# Fitting a nanobody to the helical surface of RecX

On the regulatory protein RecX from the Chlorobium/Pelodictyon group, helices and adjoining loops form a patch of leucine and phenylalanine side chains, edged by charged residues and exposed backbone. A designed nanobody covers this surface. All structures and outcomes here are computed predictions of that interface, not measurements.

Target sequence: MSASRHDGRKGRTSFQSTPEQALAHAFKLLGLRSHSRRELGEKLQRKGFEETHTARALERLMKLGLLDDRAFGLEFLQSRSRQKPAGRLKLQMELQKHGLERDLVDELLRDYDAKGPCLRAAEKKLRTLGSAPGPKEREKLIRFLSGRGFMWEEIREALNELLTENGEGYA

Starting nanobody: QVQLVESGGGLVQPGGSLRLSCAASRSISEFDLIGWYRQAPGKERESVASHLKTGFTKYADSVKGRFTISRDNAKNTVYLQMNSLKPEDTAVYYCTTIDVDYDDESWGQGTQVTVSS

Backbone model:
Amino acid sequence: MSASRHDGRKGRTSFQSTPEQALAHAFKLLGLRSHSRRELGEKLQRKGFEETHTARALERLMKLGLLDDRAFGLEFLQSRSRQKPAGRLKLQMELQKHGLERDLVDELLRDYDAKGPCLRAAEKKLRTLGSAPGPKEREKLIRFLSGRGFMWEEIREALNELLTENGEGYA
Amino acid sequence: QVQLVESGGGLVQPGGSLRLSCAASRSISEFDLIGWYRQAPGKERESVASHLKTGFTKYADSVKGRFTISRDNAKNTVYLQMNSLKPEDTAVYYCTTIDVDYDDESWGQGTQVTVSS
């Protein structure tokens, strides 16, 4: 019995920010899914890690290739494509909410073609509006598609494919 | 200290396959990261494949679907299966391990992979 104890039980289990603990927590978070740099940094700060410890952990993870906003954005878009269709404007807002910078978001969405997704969203919405589309259903469809972030050109094309009085588009 | 020895590199024709091995001097089951990185002439070192402690794997976009990272804990060995090899895969490939608790980042000496046209 050589161990001695000192009075100090309070605070033994209390949180303490260190660079090593910030990095260890970041590895735990990354082990669940990819993160953007800003999202991971915010989670570390909310956990109580000091800003300097968080910044050091993020820099190391970037050098290791585990933290890459472009790769995160690509993975986000691939996963997002399995959900309800969304237009460019909505995807832009969602990516920016996850902490991606505007220039990167614009690059990731440069070749995004929302025409197919818009048409699929319009087809599904029309089934809920009834079988006989008319002017009121057209207006509801436009509002629905606009609210999902589709641009007018995509909406107009979907209307031309699905709703026509003469077999012609709505142009 | 963890010692890492890569092997399995060599010369292969486009479309061919290679399997890289990384033998570790101690148990690999507790590392926060086990990864493969590569460096082509005149380029910066880049991540190829990572295997996190939770089992989560991450691949560079350029190798997804062609490369597979795996491990054999009994042999303390990490593998990189490389299929459908392309000339742009030519690089020195490095094995890496990280144990955050001990601030231990270890790198192997590298193995050359050359994909000739």
């Amino acid at each position: 019995m050589s161990a001695s104890r000192h009075d100090g039980r309070k605070g033994r289990t209390s949180f303490q920010s260190t660079p090593e603990q910030a990095l260890a927590h970041a590895f735990k978070l990354l082990g669940l899914r990819s993160h953007s740099r800003r999202e991971l940094g915010e989670k570390l700060q909310r956990k109580g890690f000091e800003e300097t410890h968080t910044a050091r952990a993020l820099e190391r993870l970037m050098k290791l290739g585990l933290l890459d906003d472009r790769a995160f954005g690509l993975e986000f878009l691939q996963s997002r494509s399995r959900q309800k269709p969304a237009g460019r404007l909505k995807l832009q807002m969602e990516l920016q909410k996850h902490g991606l910078e505007r220039d990167l978001v614009d690059e990731l969405l440069r070749d995004y073609d929302a025409k197919g997704p818009c048409l699929r969203a319009a087809e599904k919405k029309l089934r809920t509006l009834g079988s006989a589309p008319g002017p009121k259903e057209r207006e509801k469809l436009i509002r629905f598609l606009s609210g999902r972030g589709f641009m007018w050109e995509e909406i107009r094309e979907a209307l031309n494919e699905l709703l026509t009085e003469n077999g012609e588009g709505y142009a | 200290q963890v010692q890492l020895v890569e092997s399995g590199g060599g010369l292969v024709q486009p479309g061919g396959s290679l399997r890289l091995s990384c033998a570790a001097s101690r148990s690999i089951s507790e590392f926060d990261l086990i990864g493969w990185y590569r460096q082509a002439p005149g380029k910066e070192r880049e991540s190829v494949a990572s295997h996190l402690k939770t089992g989560f794997t991450k691949y560079a976009d350029s190798v997804k679907g062609r490369f597979t990272i795996s491990r054999d804990n009994a042999k303390n060995t990490v593998y990189l299966q490389m299929n459908s090899l392309k000339p742009e895969d030519t690089a020195v490939y490095y094995c890496t391990t990280i144990d955050v608790d001990y601030d231990d980042e270890s790198w192997g000496q590298g193995t050359q992979v050359t994909v000739s046209s």

Numbering is sequential along each chain, with no antibody scheme. Initially, binder D32, L33, L52, I98 and V100 surround target F27, while binder Y37 and T54 hydrogen-bond to the backbone of target L64 and G31, respectively. Salt bridges join binder K58 to target E75, and binder D103 and E105 to target R60. Each round mutates the incumbent, the best design so far.

## Round 1: D32Y

D32Y in CDR1 gives a far poorer predicted binder. The aspartate rests against target F27, but the tyrosine variant cannot be placed reliably, so its contacts offer no explanation. The starting design stays.

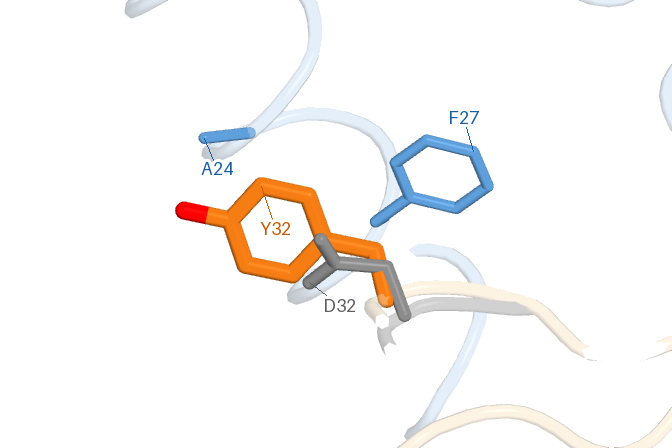
D32Y near target A24 and F27, with the old side chain gray, the new one orange and target residues blue. Each close-up shows one of several predicted models, with close polar atoms joined by dashes; the text follows the consensus of the predictions, so the two can differ.

## Round 2: L52P

With L52P in CDR2, the nanobody is a much poorer predicted binder, and the mutation is dropped. Leucine contacts target F27, L30 and L66, whereas the variant has no dependable pose. Proline may both shrink this nonpolar contact and distort the backbone.

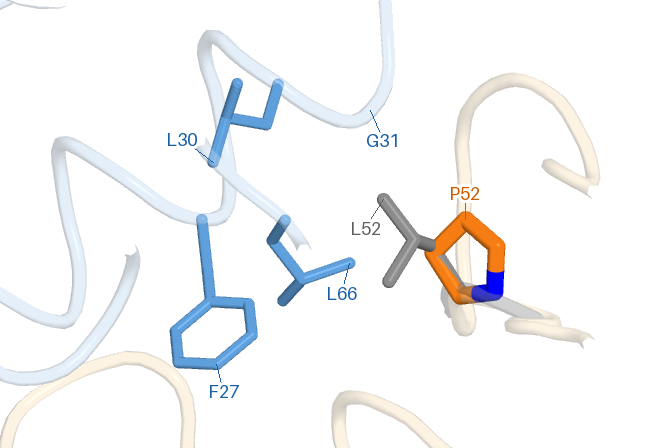
L52P laid onto the earlier pose, beside target F27, L30, G31 and L66.

## Round 3: L52F

L52F makes a better predicted binder and becomes the incumbent. The ring keeps target F27 and L30 and trades L66 for G31, suggesting that a broad nonpolar face suits this helix end. Elsewhere, binder K58 gains a hydrogen bond to the target's L66 backbone, and binder D103 no longer lies near the like charge of target E20.

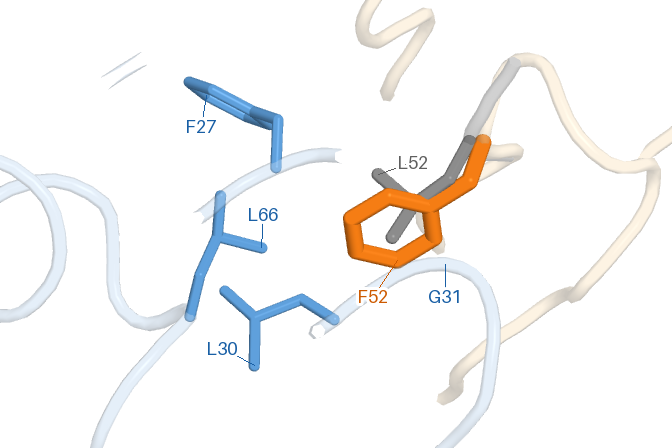
L52F with the old binder laid onto the new pose, beside target F27, L30, G31 and L66.

## Round 4: D99E

D99E in CDR3 leaves predicted binding about the same and is not kept. Neither acid makes a lasting target contact, so the extra length apparently has nothing to reach.

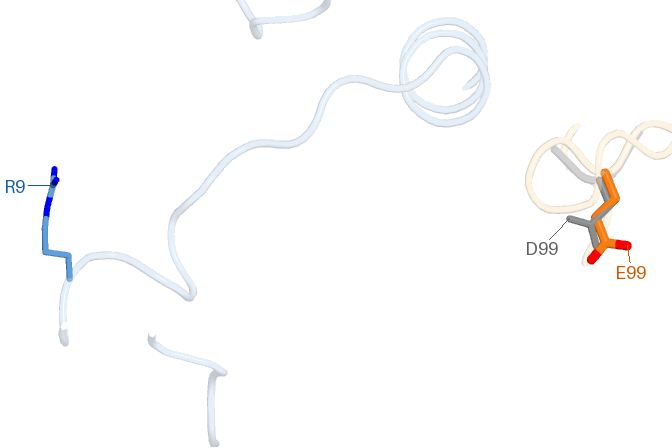
D99E, shown with target R9.

## Round 5: D32Y/L33I/D103N

The D32Y/L33I/D103N variant is a far poorer predicted binder and is discarded. Y32 adds contact with target K28 and a hydrogen bond to the F27 backbone, while I33 keeps target F27 but loses L66. N103 exchanges the salt bridge to target R60 for backbone-mediated hydrogen bonds with E20 and R60, plus contact with L23. Binder F52 and V100 leave target F27 and L23, respectively. Lost nonpolar contact may outweigh the new bonds, though no single mutation can be blamed.

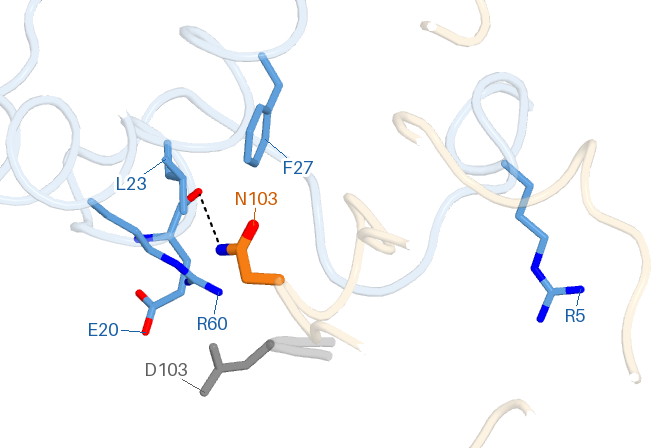
D103N among target E20, L23, F27 and R60.

## Round 6: F52L/T54S/Y102T

F52L/T54S/Y102T yields a much poorer predicted binder, so the incumbent stands. L52 gives up target G31, S54 preserves threonine's interactions with G31, and position 102 stays unengaged. Binder K58 loses its bond to target L66, and binder I98 leaves target F27. Reversing round 3 probably contributes, but the effects are not separated.

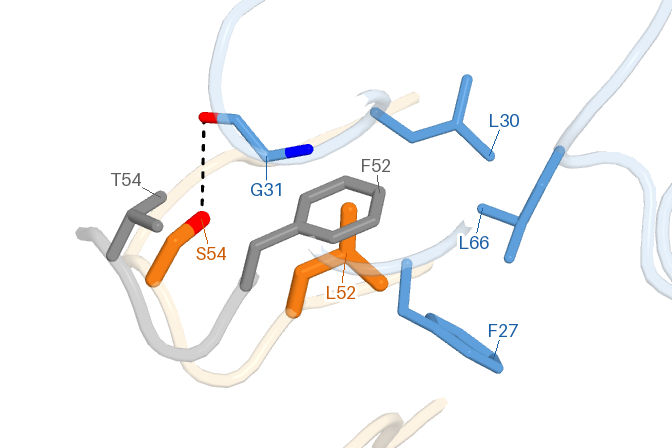
F52L and T54S beside target F27, L30, G31 and L66.

## Round 7: S50F/T54L/K58I

Combining S50F/T54L/K58I in CDR2 produces a far poorer predicted binder, which is set aside. The pose changes: L54 meets target L89, K90 and M93, I58 grazes target S146, and F50 finds no steady partner. The new side chains cannot supply the former hydrogen bonds to the target backbone at G31 and L66, which may help fix the original orientation.

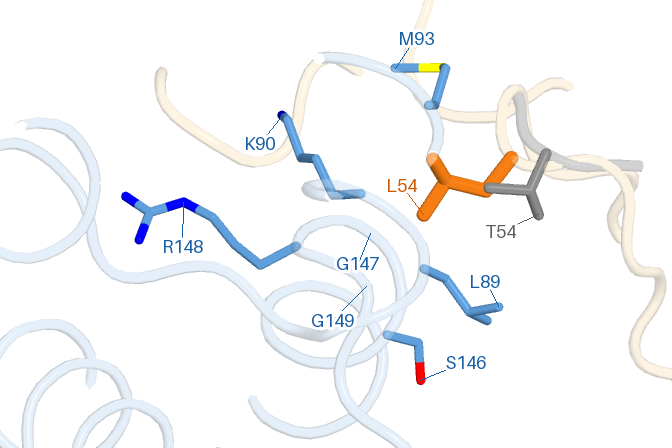
T54L with the old binder laid onto the new pose, near target L89, K90 and M93.

## Round 8: Y102S

The CDR3 variant Y102S is a better predicted binder and takes over as incumbent. Neither tyrosine nor serine consistently touches the target, so the contacts do not explain the gain.

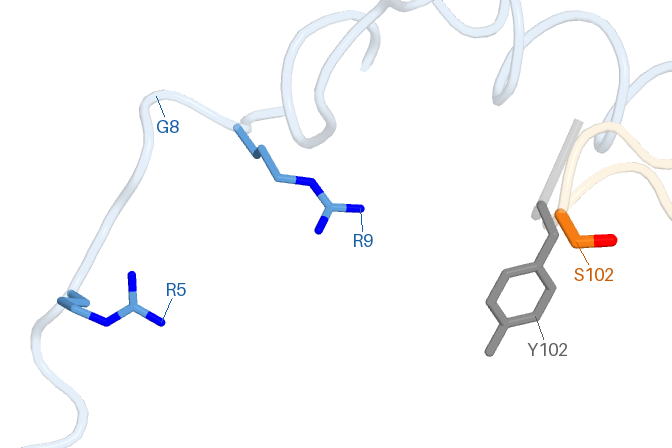
Y102S, shown with target R5, G8 and R9.

## Round 9: D103Q

Predicted binding is essentially unchanged by D103Q, and the incumbent remains. The salt bridge to target R60 gives way to contact and a hydrogen bond with target E20. A neutral amide can donate to an acid that aspartate would repel, plausibly making this an even trade.

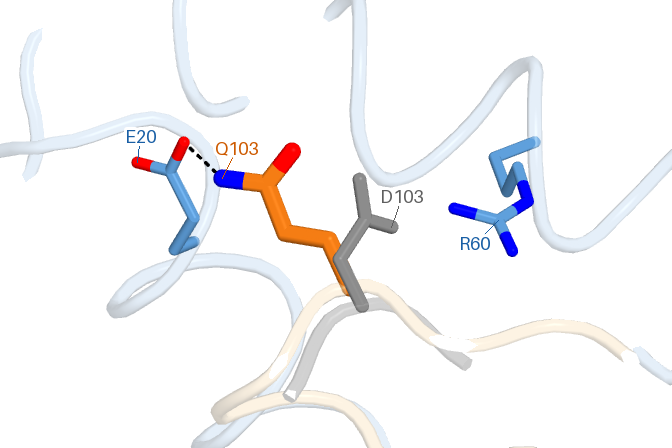
D103Q with target E20 and R60.

## Round 10: D32Y/F56R/D103Q

Together, D32Y/F56R/D103Q give a better predicted binder, and all are carried forward. In CDR2, R56 retains phenylalanine's contacts with target G31 and R33 and adds L32, hydrogen bonds to S34 and the L30 backbone, and a salt bridge with E75. Its long stem and charged tip seem well matched to this polar rim.

Y32 touches target A24 as well as F27. Q103 loses the salt bridge but lies against target E20 and L23, bonding to the E20 backbone and, through its own backbone, to R60. Binder L33 leaves target F27, and binder V100 leaves target L23 and A24. Although D32Y alone fares badly and D103Q alone is neutral, F56R is not isolated, so the credit belongs to the combination.

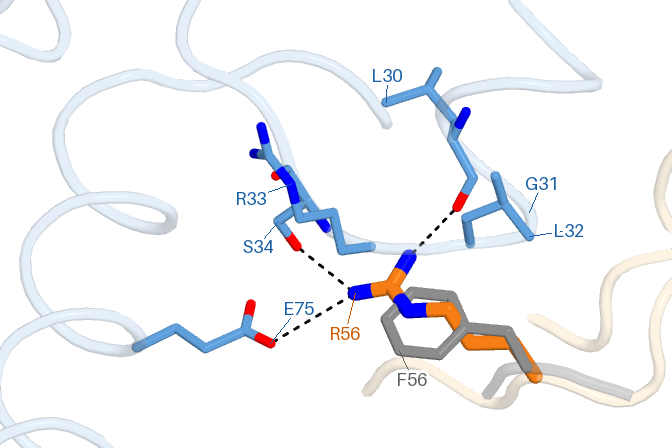
F56R among target L30, G31, L32, R33, S34 and E75.

## Round 11: S50G

S50G makes a comparable predicted binder and is not adopted. Serine only brushes target L66, so glycine seems to sacrifice little. Binder K58 gains contact with L66, while binder R56 touches target S34 without its former hydrogen bond.

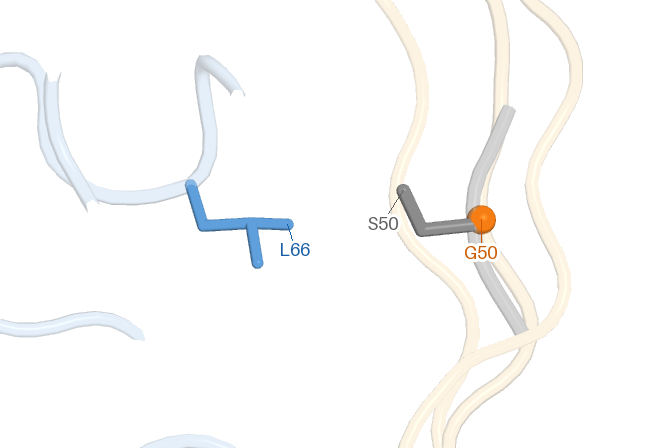
S50G beside target L66.

## Round 12: Q103G

Q103G results in a poorer predicted binder, and glutamine stays. Glycine preserves the backbone hydrogen bond to target R60 but has no side chain to reach E20 or L23, a likely source of the decline. Binder I98 also loses target L64, although binder L33 regains target F27.

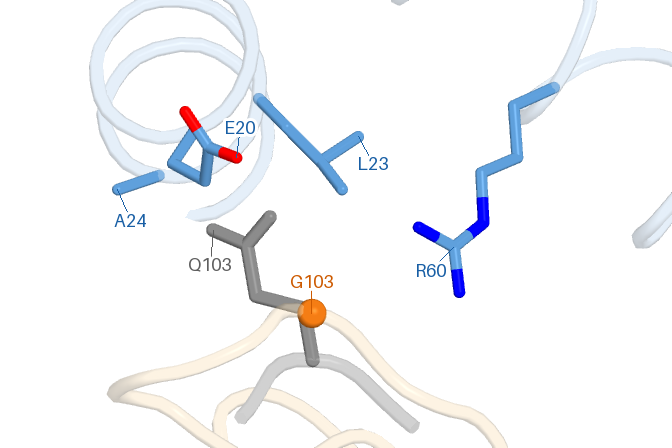
Q103G with target E20, L23, A24 and R60.

## Round 13: L33G

The CDR1 variant L33G is a far poorer predicted binder and is rejected. Contact with target L66 disappears, and binder Q103 loses its hold on target E20 and L23. The leucine may both cover nonpolar surface and brace CDR3.

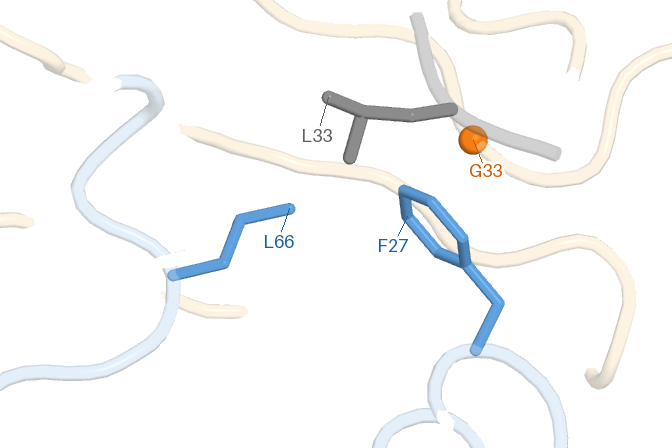
L33G beside target F27 and L66.

## Round 14: Y32W/Q103Y/E105T

A poorer predicted binder emerges from Y32W/Q103Y/E105T, leaving the incumbent in place. W32 adds target K28, and Y103 adds target A24 but forfeits the bond to the E20 backbone. T105 replaces the salt bridge to target R60 with a hydrogen bond, and binder I98 loses target L64. Larger rings may not repay these losses, though each mutation's share is unknown.

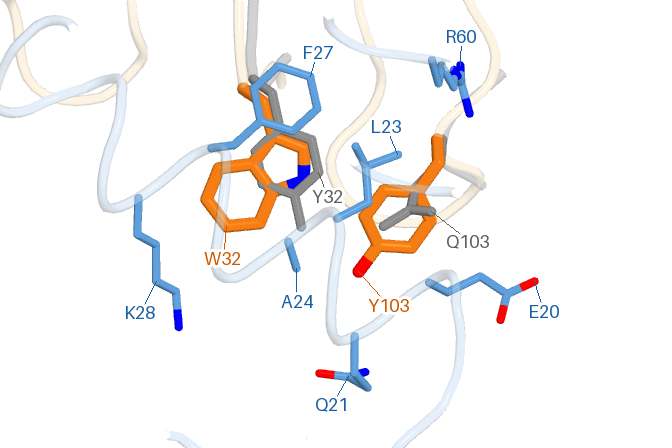
Q103Y and Y32W with target E20, L23, A24, F27, K28 and R60.

## Round 15: I98L

I98L in CDR3 creates a much poorer predicted binder and is dropped. Isoleucine spans target F27 and L64, whereas leucine reaches only F27. Since the residues are isomers, the position of the branch probably matters for bridging these helices.

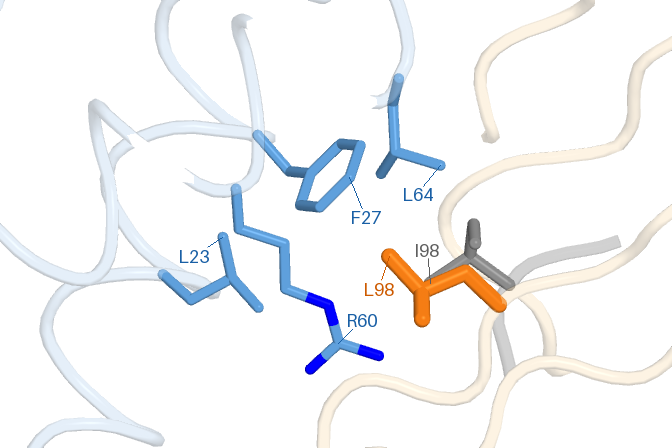
I98L among target L23, F27, R60 and L64.

## Round 16: D104E

With D104E in CDR3, predicted binding stays level, and the incumbent is retained. Both acids merely skim target R60, so the longer one appears to add nothing.

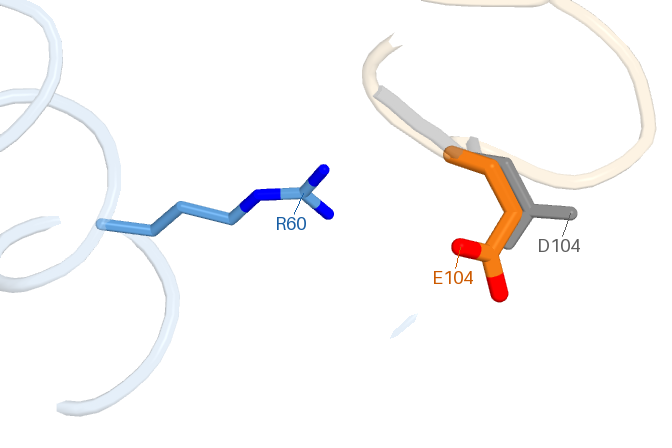
D104E near target R60.

## Round 17: Q103N

The Q103N variant is a poorer predicted binder and is not kept. Asparagine still touches target E20 and adds a hydrogen bond to R60, while binder L33 regains target F27. However, the shorter amide loses target L23 and the E20 backbone bond, suggesting that reach matters here.

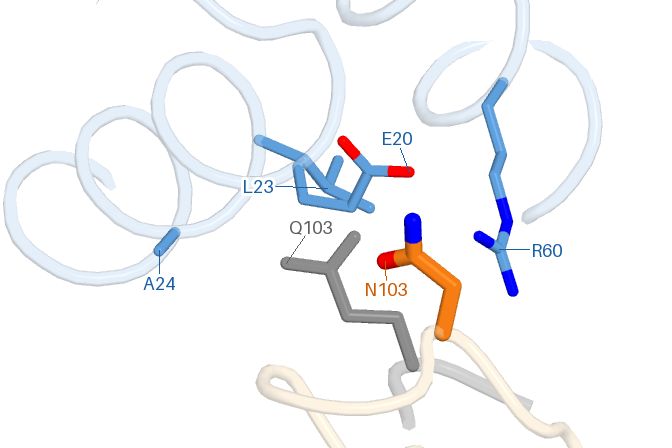
Q103N with target E20, L23, A24 and R60.

## The resulting design: D32Y/L52F/F56R/Y102S/D103Q

The round 10 incumbent is the best overall. It is a far better predicted binder than the start, with moderate confidence in its modelled interface.

Final nanobody: QVQLVESGGGLVQPGGSLRLSCAASRSISEFYLIGWYRQAPGKERESVASHFKTGRTKYADSVKGRFTISRDNAKNTVYLQMNSLKPEDTAVYYCTTIDVDSQDESWGQGTQVTVSS

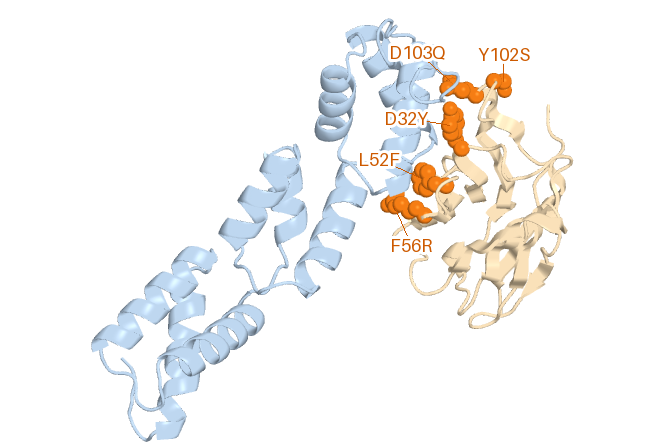
The final complex, with target pale blue, binder pale orange and mutated side chains as orange spheres.

## What RecX wants from a binder

The predictions favor a closely fitted nonpolar center: an aromatic ring at binder position 52 against target F27, L30 and G31, leucine at 33 against target L66, and isoleucine at 98 across target F27 and L64.

Around it, they favor polar side chains. Binder Y37 and T54 bond to exposed target backbone, binder R56 reaches target S34 and E75, and binder E105 pairs with target R60. Glutamine at 103 spans target E20 and L23, although aspartate does about as well in an earlier background. Serine is preferred to tyrosine at 102 for unexplained reasons, and binder Y32 and R56 are supported only in combination with Q103.

The predictions discourage proline at 52, glycine at 33, leucine at 98, shortening Q103 to glycine or asparagine, and making 50, 54 and 58 hydrophobic together.